# Exploring an antibody interface with adenylate kinase

The target is adenylate kinase from the Terrabacteria group, possibly a single domain of it: MQQNKMVVLITGASHTGKTLLAQKLLEKYKYSVLSIDLLKMGLIRSKNTDLTPKDDEELGFYLWKIVKEIVKTAVENKQNLIVEGCYIPFTWKQDFTEEYLKDILYQVWKNRKLL

The starting antibody Fv, with each chain numbered sequentially: VH: QVQLKESGPGLVAPSQSLSITCTVSGFSLSKATVHWVRQPPGKGLEWLGIIDRLGDTYYDSALMSRLSISKDNSKSQVFLKMNSLQSTDTAMYYCASRYKSDDTYYYYWGQGTLVTVSA VL: DVLMTQTPLSLPVSLGDQASISCRSSQILDLGHHYGSLEWYLQKPGQSPKLLIYKVSNRASGVPDRFSGSGSGTDFTLKISGVEAEDLGVYYCFQIAIFVYTFGGGTQLEIK

Structure prediction before any mutation:
Amino acid sequence: MQQNKMVVLITGASHTGKTLLAQKLLEKYKYSVLSIDLLKMGLIRSKNTDLTPKDDEELGFYLWKIVKEIVKTAVENKQNLIVEGCYIPFTWKQDFTEEYLKDILYQVWKNRKLL
Amino acid sequence: QVQLKESGPGLVAPSQSLSITCTVSGFSLSKATVHWVRQPPGKGLEWLGIIDRLGDTYYDSALMSRLSISKDNSKSQVFLKMNSLQSTDTAMYYCASRYKSDDTYYYYWGQGTLVTVSA
Amino acid sequence: DVLMTQTPLSLPVSLGDQASISCRSSQILDLGHHYGSLEWYLQKPGQSPKLLIYKVSNRASGVPDRFSGSGSGTDFTLKISGVEAEDLGVYYCFQIAIFVYTFGGGTQLEIK
């Protein structure tokens, strides 16, 4: 029986909705979670960038360059991964070939209940 | 005394290319992001693209096949090139910069340069 | 692709009135996660646009306190308390998200 391996990108305005979706995916499929906010603070505090938490626009460019490669690696390794945060651009598909896209789900979360 | 000044060709024939130079003074271009924006006569503002501090570029999706933005930090110049011009590309063209100093962002616009695409 | 819908297209007011301009995005701007921002600009006739409000609600340097911005999610508002003659012009909202930048269609403020 082939397991469905998938990377799930979750963005949106509501933490509560994103947290609930991520919790359900973790419970059912044992997905690991990458918080882009944790990655951001790790890179800033380790001095891998001179950006600060207030540099939102530049952080978006900087973080997506890293996050998109993490997503590619997770797809290549057949890993289940949730990637959650506000630094996922609306144009994210442009960075992936169709070979990757078939294994990536994108969810923009609006402040409403799951289903 | 921060200043951005656009310099362009004025009149251009259809199907030719547009080149505009934005010359920056009063701050280091290596520490700024620069946007290109246009405004057709009597119409609203249209965002074209951006070049960041590191020289990476991002464009409006509808125009990206015709646009190229580059810069030369040592000359304090940012360049816009647009290919395959049509009369609908007639507009005032602006460069606008954003840079951070002491946790404060500063926003500056050039005066604009009119480009008319006409046979 | 983010569409910014700005209303009204034209706003006639008397001097001293309050004016309110609305901007609605087709996508949620997640401002609480250091992602996405909204700005307001005024373009007076024959001039370049000038920044009024950044990050939804912060007045730019030199902007009078009669200008205030608010909003979240998809709905954003610029209010002008006590409109003055020098406020004449076209107001634009400007959406900022990662790699996506979009102007609203503009609102012409007209003094009666």

All structures and binding effects here are computed, and only experiments could confirm them.

## Light Tyr35 to Thr

Does this CDR-L1 position need a ring? Light Tyr35 rests against target Cys86 and hydrogen-bonds to the backbone of Ile88. Its replacement with Thr is predicted to be neutral, so the starting design remains the baseline. Thr meets target Asp56 and Tyr87 instead, which may offset the lost contacts.

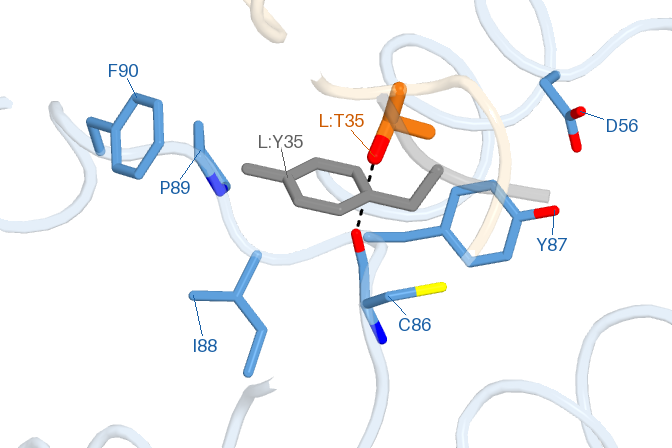
Light Tyr35 to Thr, with the old side chain gray, the new one orange, and target residues including Asp56, Cys86, Tyr87 and Ile88 blue. Throughout, dashed lines are the polar contacts of just the one model drawn; the description keeps to bonds found in a majority of the models.

## Light Phe99 to Tyr

What does an added hydroxyl do in CDR-L3? Light Phe99 lies against target Phe61, Trp64 and Pro89. The Tyr mutant is level with the baseline by the score and is not kept. Its ring has the same partners, and the hydroxyl seems to add little.

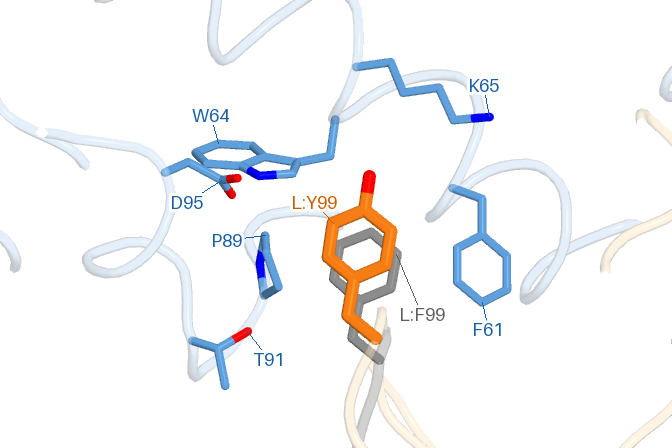
Light Phe99 to Tyr, near target Phe61, Trp64 and Pro89.

## Light Val100 to Glu

How does a charge fare next door? Light Val100 makes a nonpolar contact with target Phe90. Glu leaves predicted binding about the same, and Val stays. The new side chain meets target Thr91, while heavy Tyr105 gains contact with target Glu58, so the Phe90 contact appears replaceable.

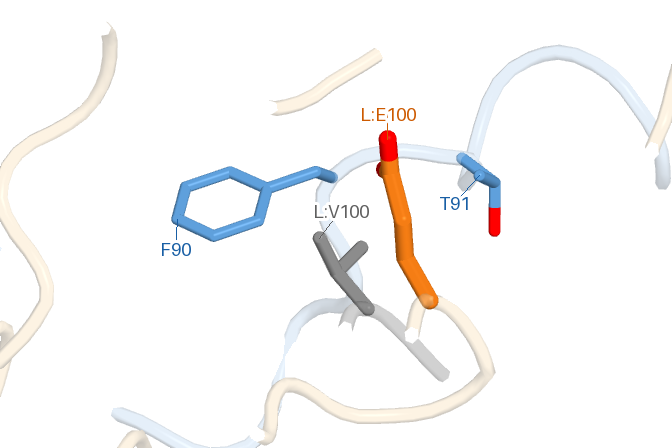
Light Val100 to Glu, near target Phe90 and Thr91.

## Heavy Leu54 to His

What happens with a polar ring in CDR-H2? Heavy Leu54 only grazes target Lys65. His is predicted to strengthen binding, and this mutant becomes the baseline. It brushes target Tyr62, and heavy Thr33 now reaches target Glu58. His may suit this partly polar edge better than Leu, though such faint contact explains little.

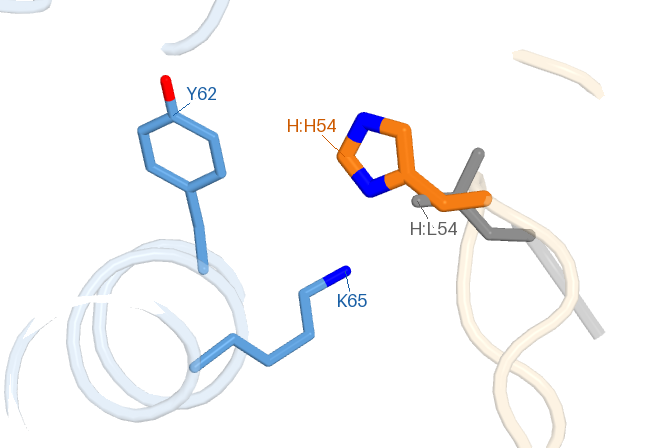
Heavy Leu54 to His, near target Tyr62 and Lys65.

## Heavy Arg53 to Pro

Can the same loop trade charge for rigidity? Heavy Arg53 forms salt bridges with target Asp50 and Glu58. Pro is predicted to weaken binding, so Arg is retained. Pro makes no lasting target contact, and heavy Thr33 loses touch with target Glu58. Leaving the acids without their positive partner is the likely cost, though Pro may also strain the loop.

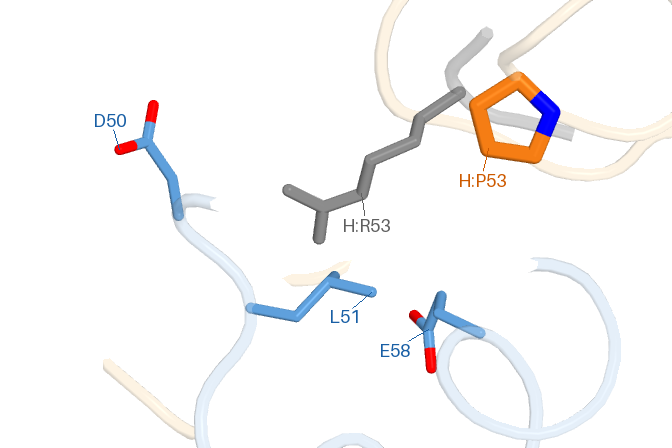
Heavy Arg53 to Pro, near target Asp50, Leu51 and Glu58.

## Light Ile28 to Tyr

Does extra bulk matter in CDR-L1? Light Ile28 has only glancing contact with target Phe90 and Leu115. The Tyr replacement makes no clear difference to the score and is set aside. Its ring lies against target Lys110, apparently too peripheral a contact to matter.

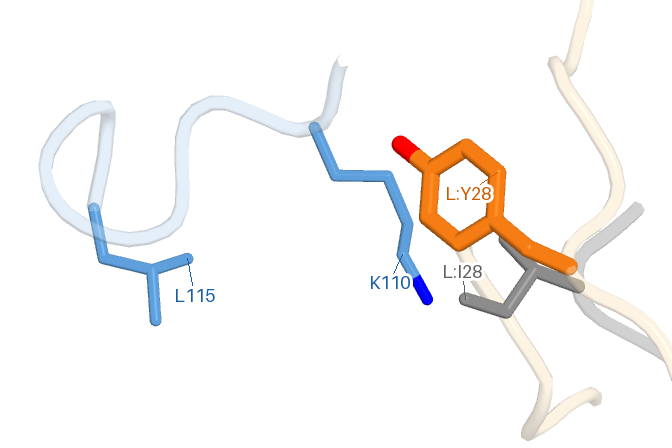
Light Ile28 to Tyr, near target Lys110 and Leu115.

## Light Phe99 to Asn

What if a small amide takes the place of the CDR-L3 ring? Light Phe99 still sits against target Phe61, Trp64 and Pro89. The Asn mutant is superior by the score and becomes the baseline.

Asn only skims target Phe61, Trp64 and Asp95, and light Tyr101 loses its contacts with target Glu57 and Phe61. Across the interface, however, heavy His54 gains a hydrogen bond to target Thr49 and settles against Tyr62, while heavy Asp56 nestles against target Lys65. Removing the ring may let the heavy chain seat better.

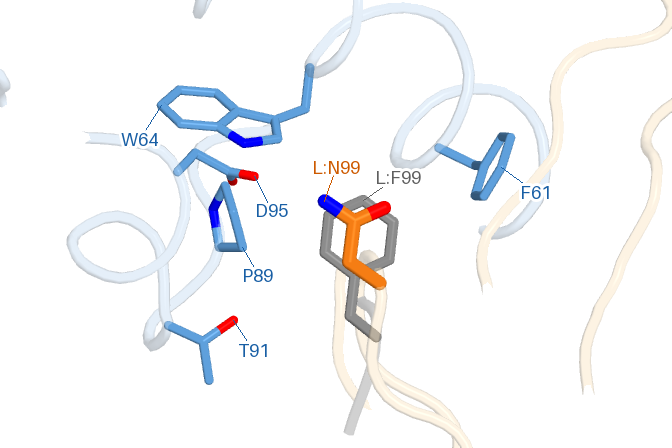
Light Phe99 to Asn, near target Phe61, Trp64, Pro89 and Asp95.

## Heavy Thr57 to Asp

What does another acid do in CDR-H2? Heavy Thr57 makes only faint contact with target Phe61 and Lys65. Asp is predicted to boost binding and joins the baseline.

It forms a backbone hydrogen bond with target Lys65, although heavy Asp56 loses its salt bridge to that lysine. Hydrogen bonds also appear from heavy Thr33 to target Glu58 and from light Asn99 to target Asp95. The gain may come from this wider network, perhaps helped by negative charge near the lysine.

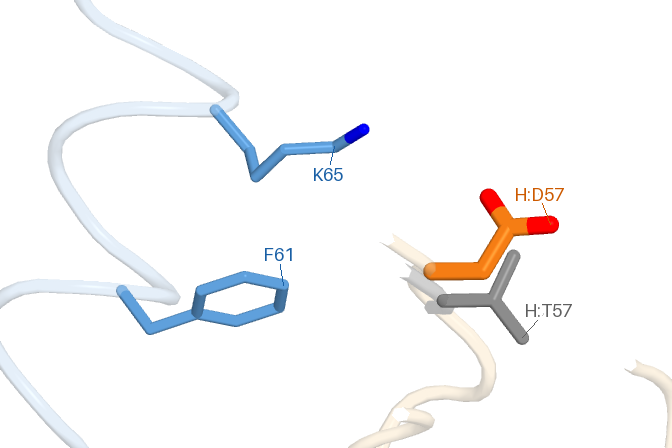
Heavy Thr57 to Asp, near target Phe61 and Lys65.

## Light His33 to Tyr

Does the type of ring matter here in CDR-L1? Light His33 just brushes target Cys86. Tyr is predicted to be neutral and is not carried forward. It grazes target Ala13, so neither ring seems much engaged. Light Asn99 loses its hydrogen bond to target Asp95, suggesting that this bond alone is not decisive.

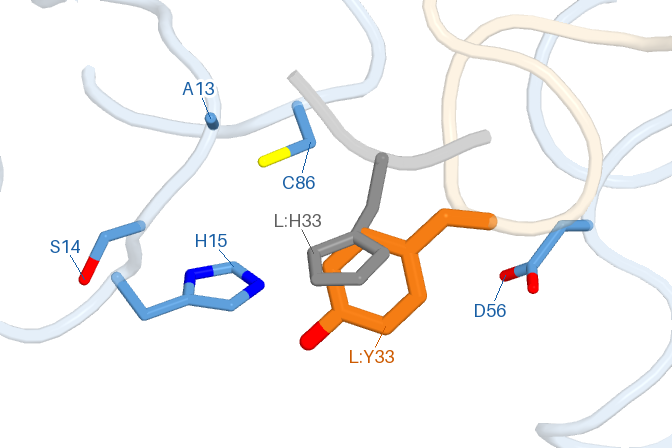
Light His33 to Tyr, near target Ala13 and Cys86.

## Light Ile98 to Leu

Are two isomers interchangeable in CDR-L3? Light Ile98 fits against target Gly60, Trp64, Tyr87 and Pro89. Leu is predicted to diminish binding, so Ile stays. Leu misses Trp64 while keeping the other partners, and the hydrogen bonds of heavy Thr33 and light Asn99 disappear. This hydrophobic patch seems sensitive to where the side chain branches.

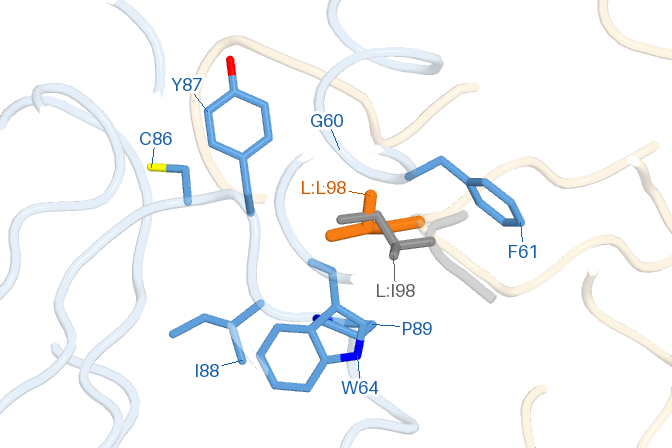
Light Ile98 to Leu, near target Gly60, Trp64, Tyr87 and Pro89.

## Light Asn99 to His

How does a polar ring compare with the amide? Light Asn99 hydrogen-bonds to target Asp95. The His mutant is inferior by the score, and the baseline stands.

His leans on target Phe61 and Pro89 instead, and light Tyr101 regains target Glu57. But heavy Thr33 and His54 lose their hydrogen bonds, and heavy Arg53 slips off target Leu51. Even a polar ring here appears to unsettle the heavy chain.

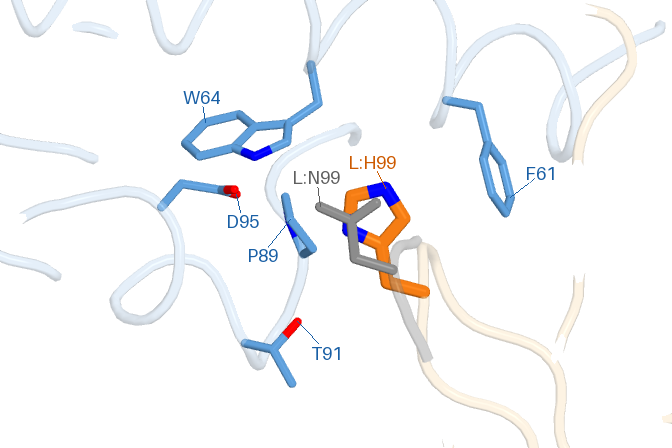
Light Asn99 to His, near target Phe61, Pro89 and Asp95.

## Light Ile96 to Arg

What comes of placing a positive charge beside an acid? Light Ile96, in CDR-L3, rests against target Glu57. Arg is predicted to be deleterious and is dropped.

It does form a salt bridge with Glu57, but the binding pose shifts. Heavy Arg53 loses its bridge to target Glu58, which pairs with heavy Arg98 instead, and heavy Thr33 loses its hydrogen bond. The long side chain probably disturbs more than its charge repays.

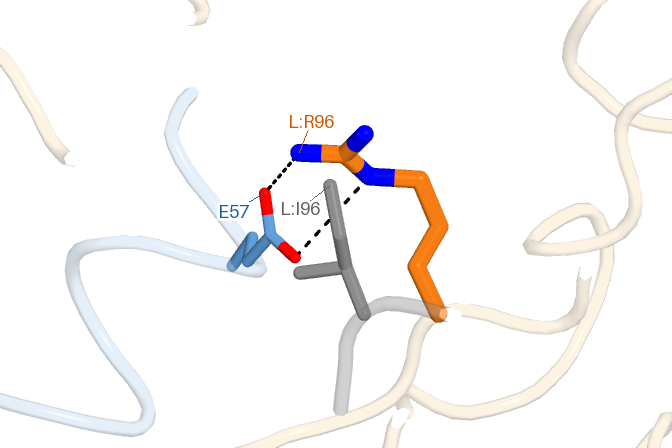
Light Ile96 to Arg, near target Glu57.

## Light Gly32 to Ser

Does a small side chain matter at this CDR-L1 glycine? Light Gly32 is only marginally in contact with target Gly12. Predicted binding is essentially unchanged with Ser, and Gly is kept. Ser finds no stable partner, which fits a position on the fringe of the interface.

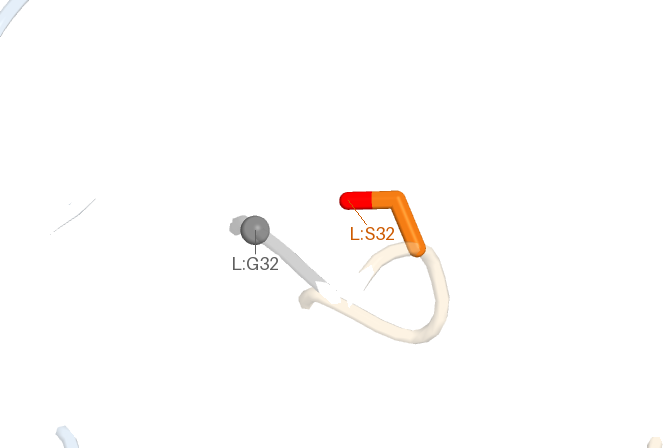
Light Gly32 to Ser, with the old binder overlaid on the new pose and no target residue near enough to draw.

## Light Asn99 to Phe

How does the original ring fare now that heavy Asp57 is present? Light Asn99 again starts with its hydrogen bond to target Asp95. Phe is predicted to weaken binding sharply, so Asn remains.

The ring recovers target Phe61, Trp64 and Pro89, yet the heavy chain gives up the same Thr33, Arg53 and His54 contacts as in the His99 mutant. Attractive local packing again seems to come at the heavy chain's expense.

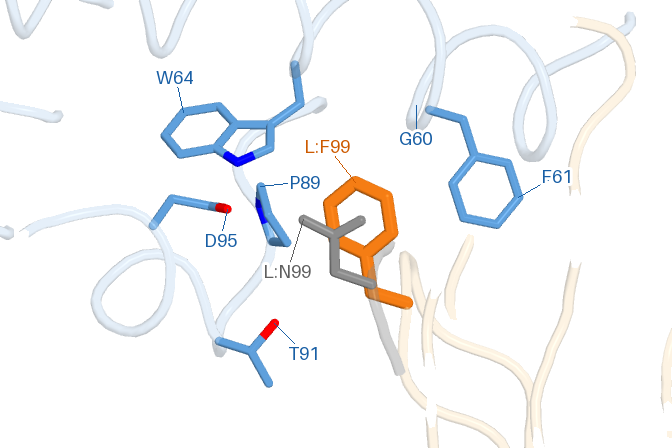
Light Asn99 to Phe, near target Phe61, Trp64, Pro89 and Asp95.

## What this target wants from a binder

The best design combines heavy Leu54 to His, light Phe99 to Asn and heavy Thr57 to Asp. It is far superior to the start by the score, and its modelled interface is moderately confident.

Its sequence is: VH: QVQLKESGPGLVAPSQSLSITCTVSGFSLSKATVHWVRQPPGKGLEWLGIIDRHGDDYYDSALMSRLSISKDNSKSQVFLKMNSLQSTDTAMYYCASRYKSDDTYYYYWGQGTLVTVSA VL: DVLMTQTPLSLPVSLGDQASISCRSSQILDLGHHYGSLEWYLQKPGQSPKLLIYKVSNRASGVPDRFSGSGSGTDFTLKISGVEAEDLGVYYCFQIAINVYTFGGGTQLEIK

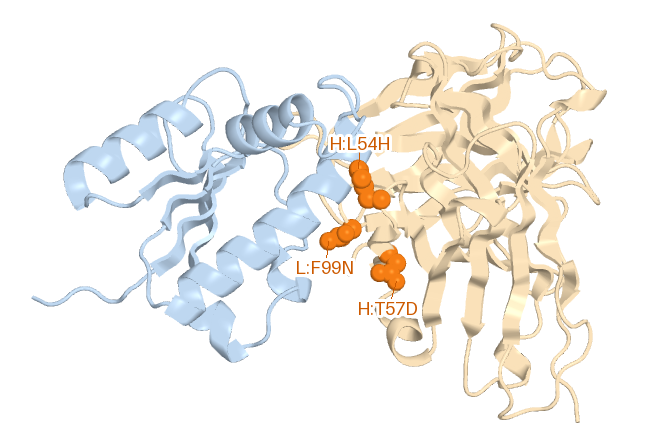
The final complex, with the target pale blue, the binder pale orange and the changed side chains as orange spheres.

The predictions favor a largely polar CDR-H2: Arg at heavy 53 for target Asp50 and Glu58, His at heavy 54 for target Thr49 and Tyr62, and Asp at heavy 57 beside target Lys65. In CDR-L3, they favor Ile at light 98 against the patch around target Trp64, and a small polar Asn at light 99 near target Asp95.

Other modelled contacts go untested. Heavy Ile50, Asp52 and Tyr58 cover target Phe61, heavy Arg98 pairs with target Glu57, and heavy Lys100 and Tyr105 engage target Asp55.

The predictions argue against a ring at light 99, Leu at light 98, Arg for Ile at light 96 and Pro at heavy 53, while the replacements tried in CDR-L1 and at light 100 matter little. Here they reward side chains that let both chains sit well, even at the price of a local contact.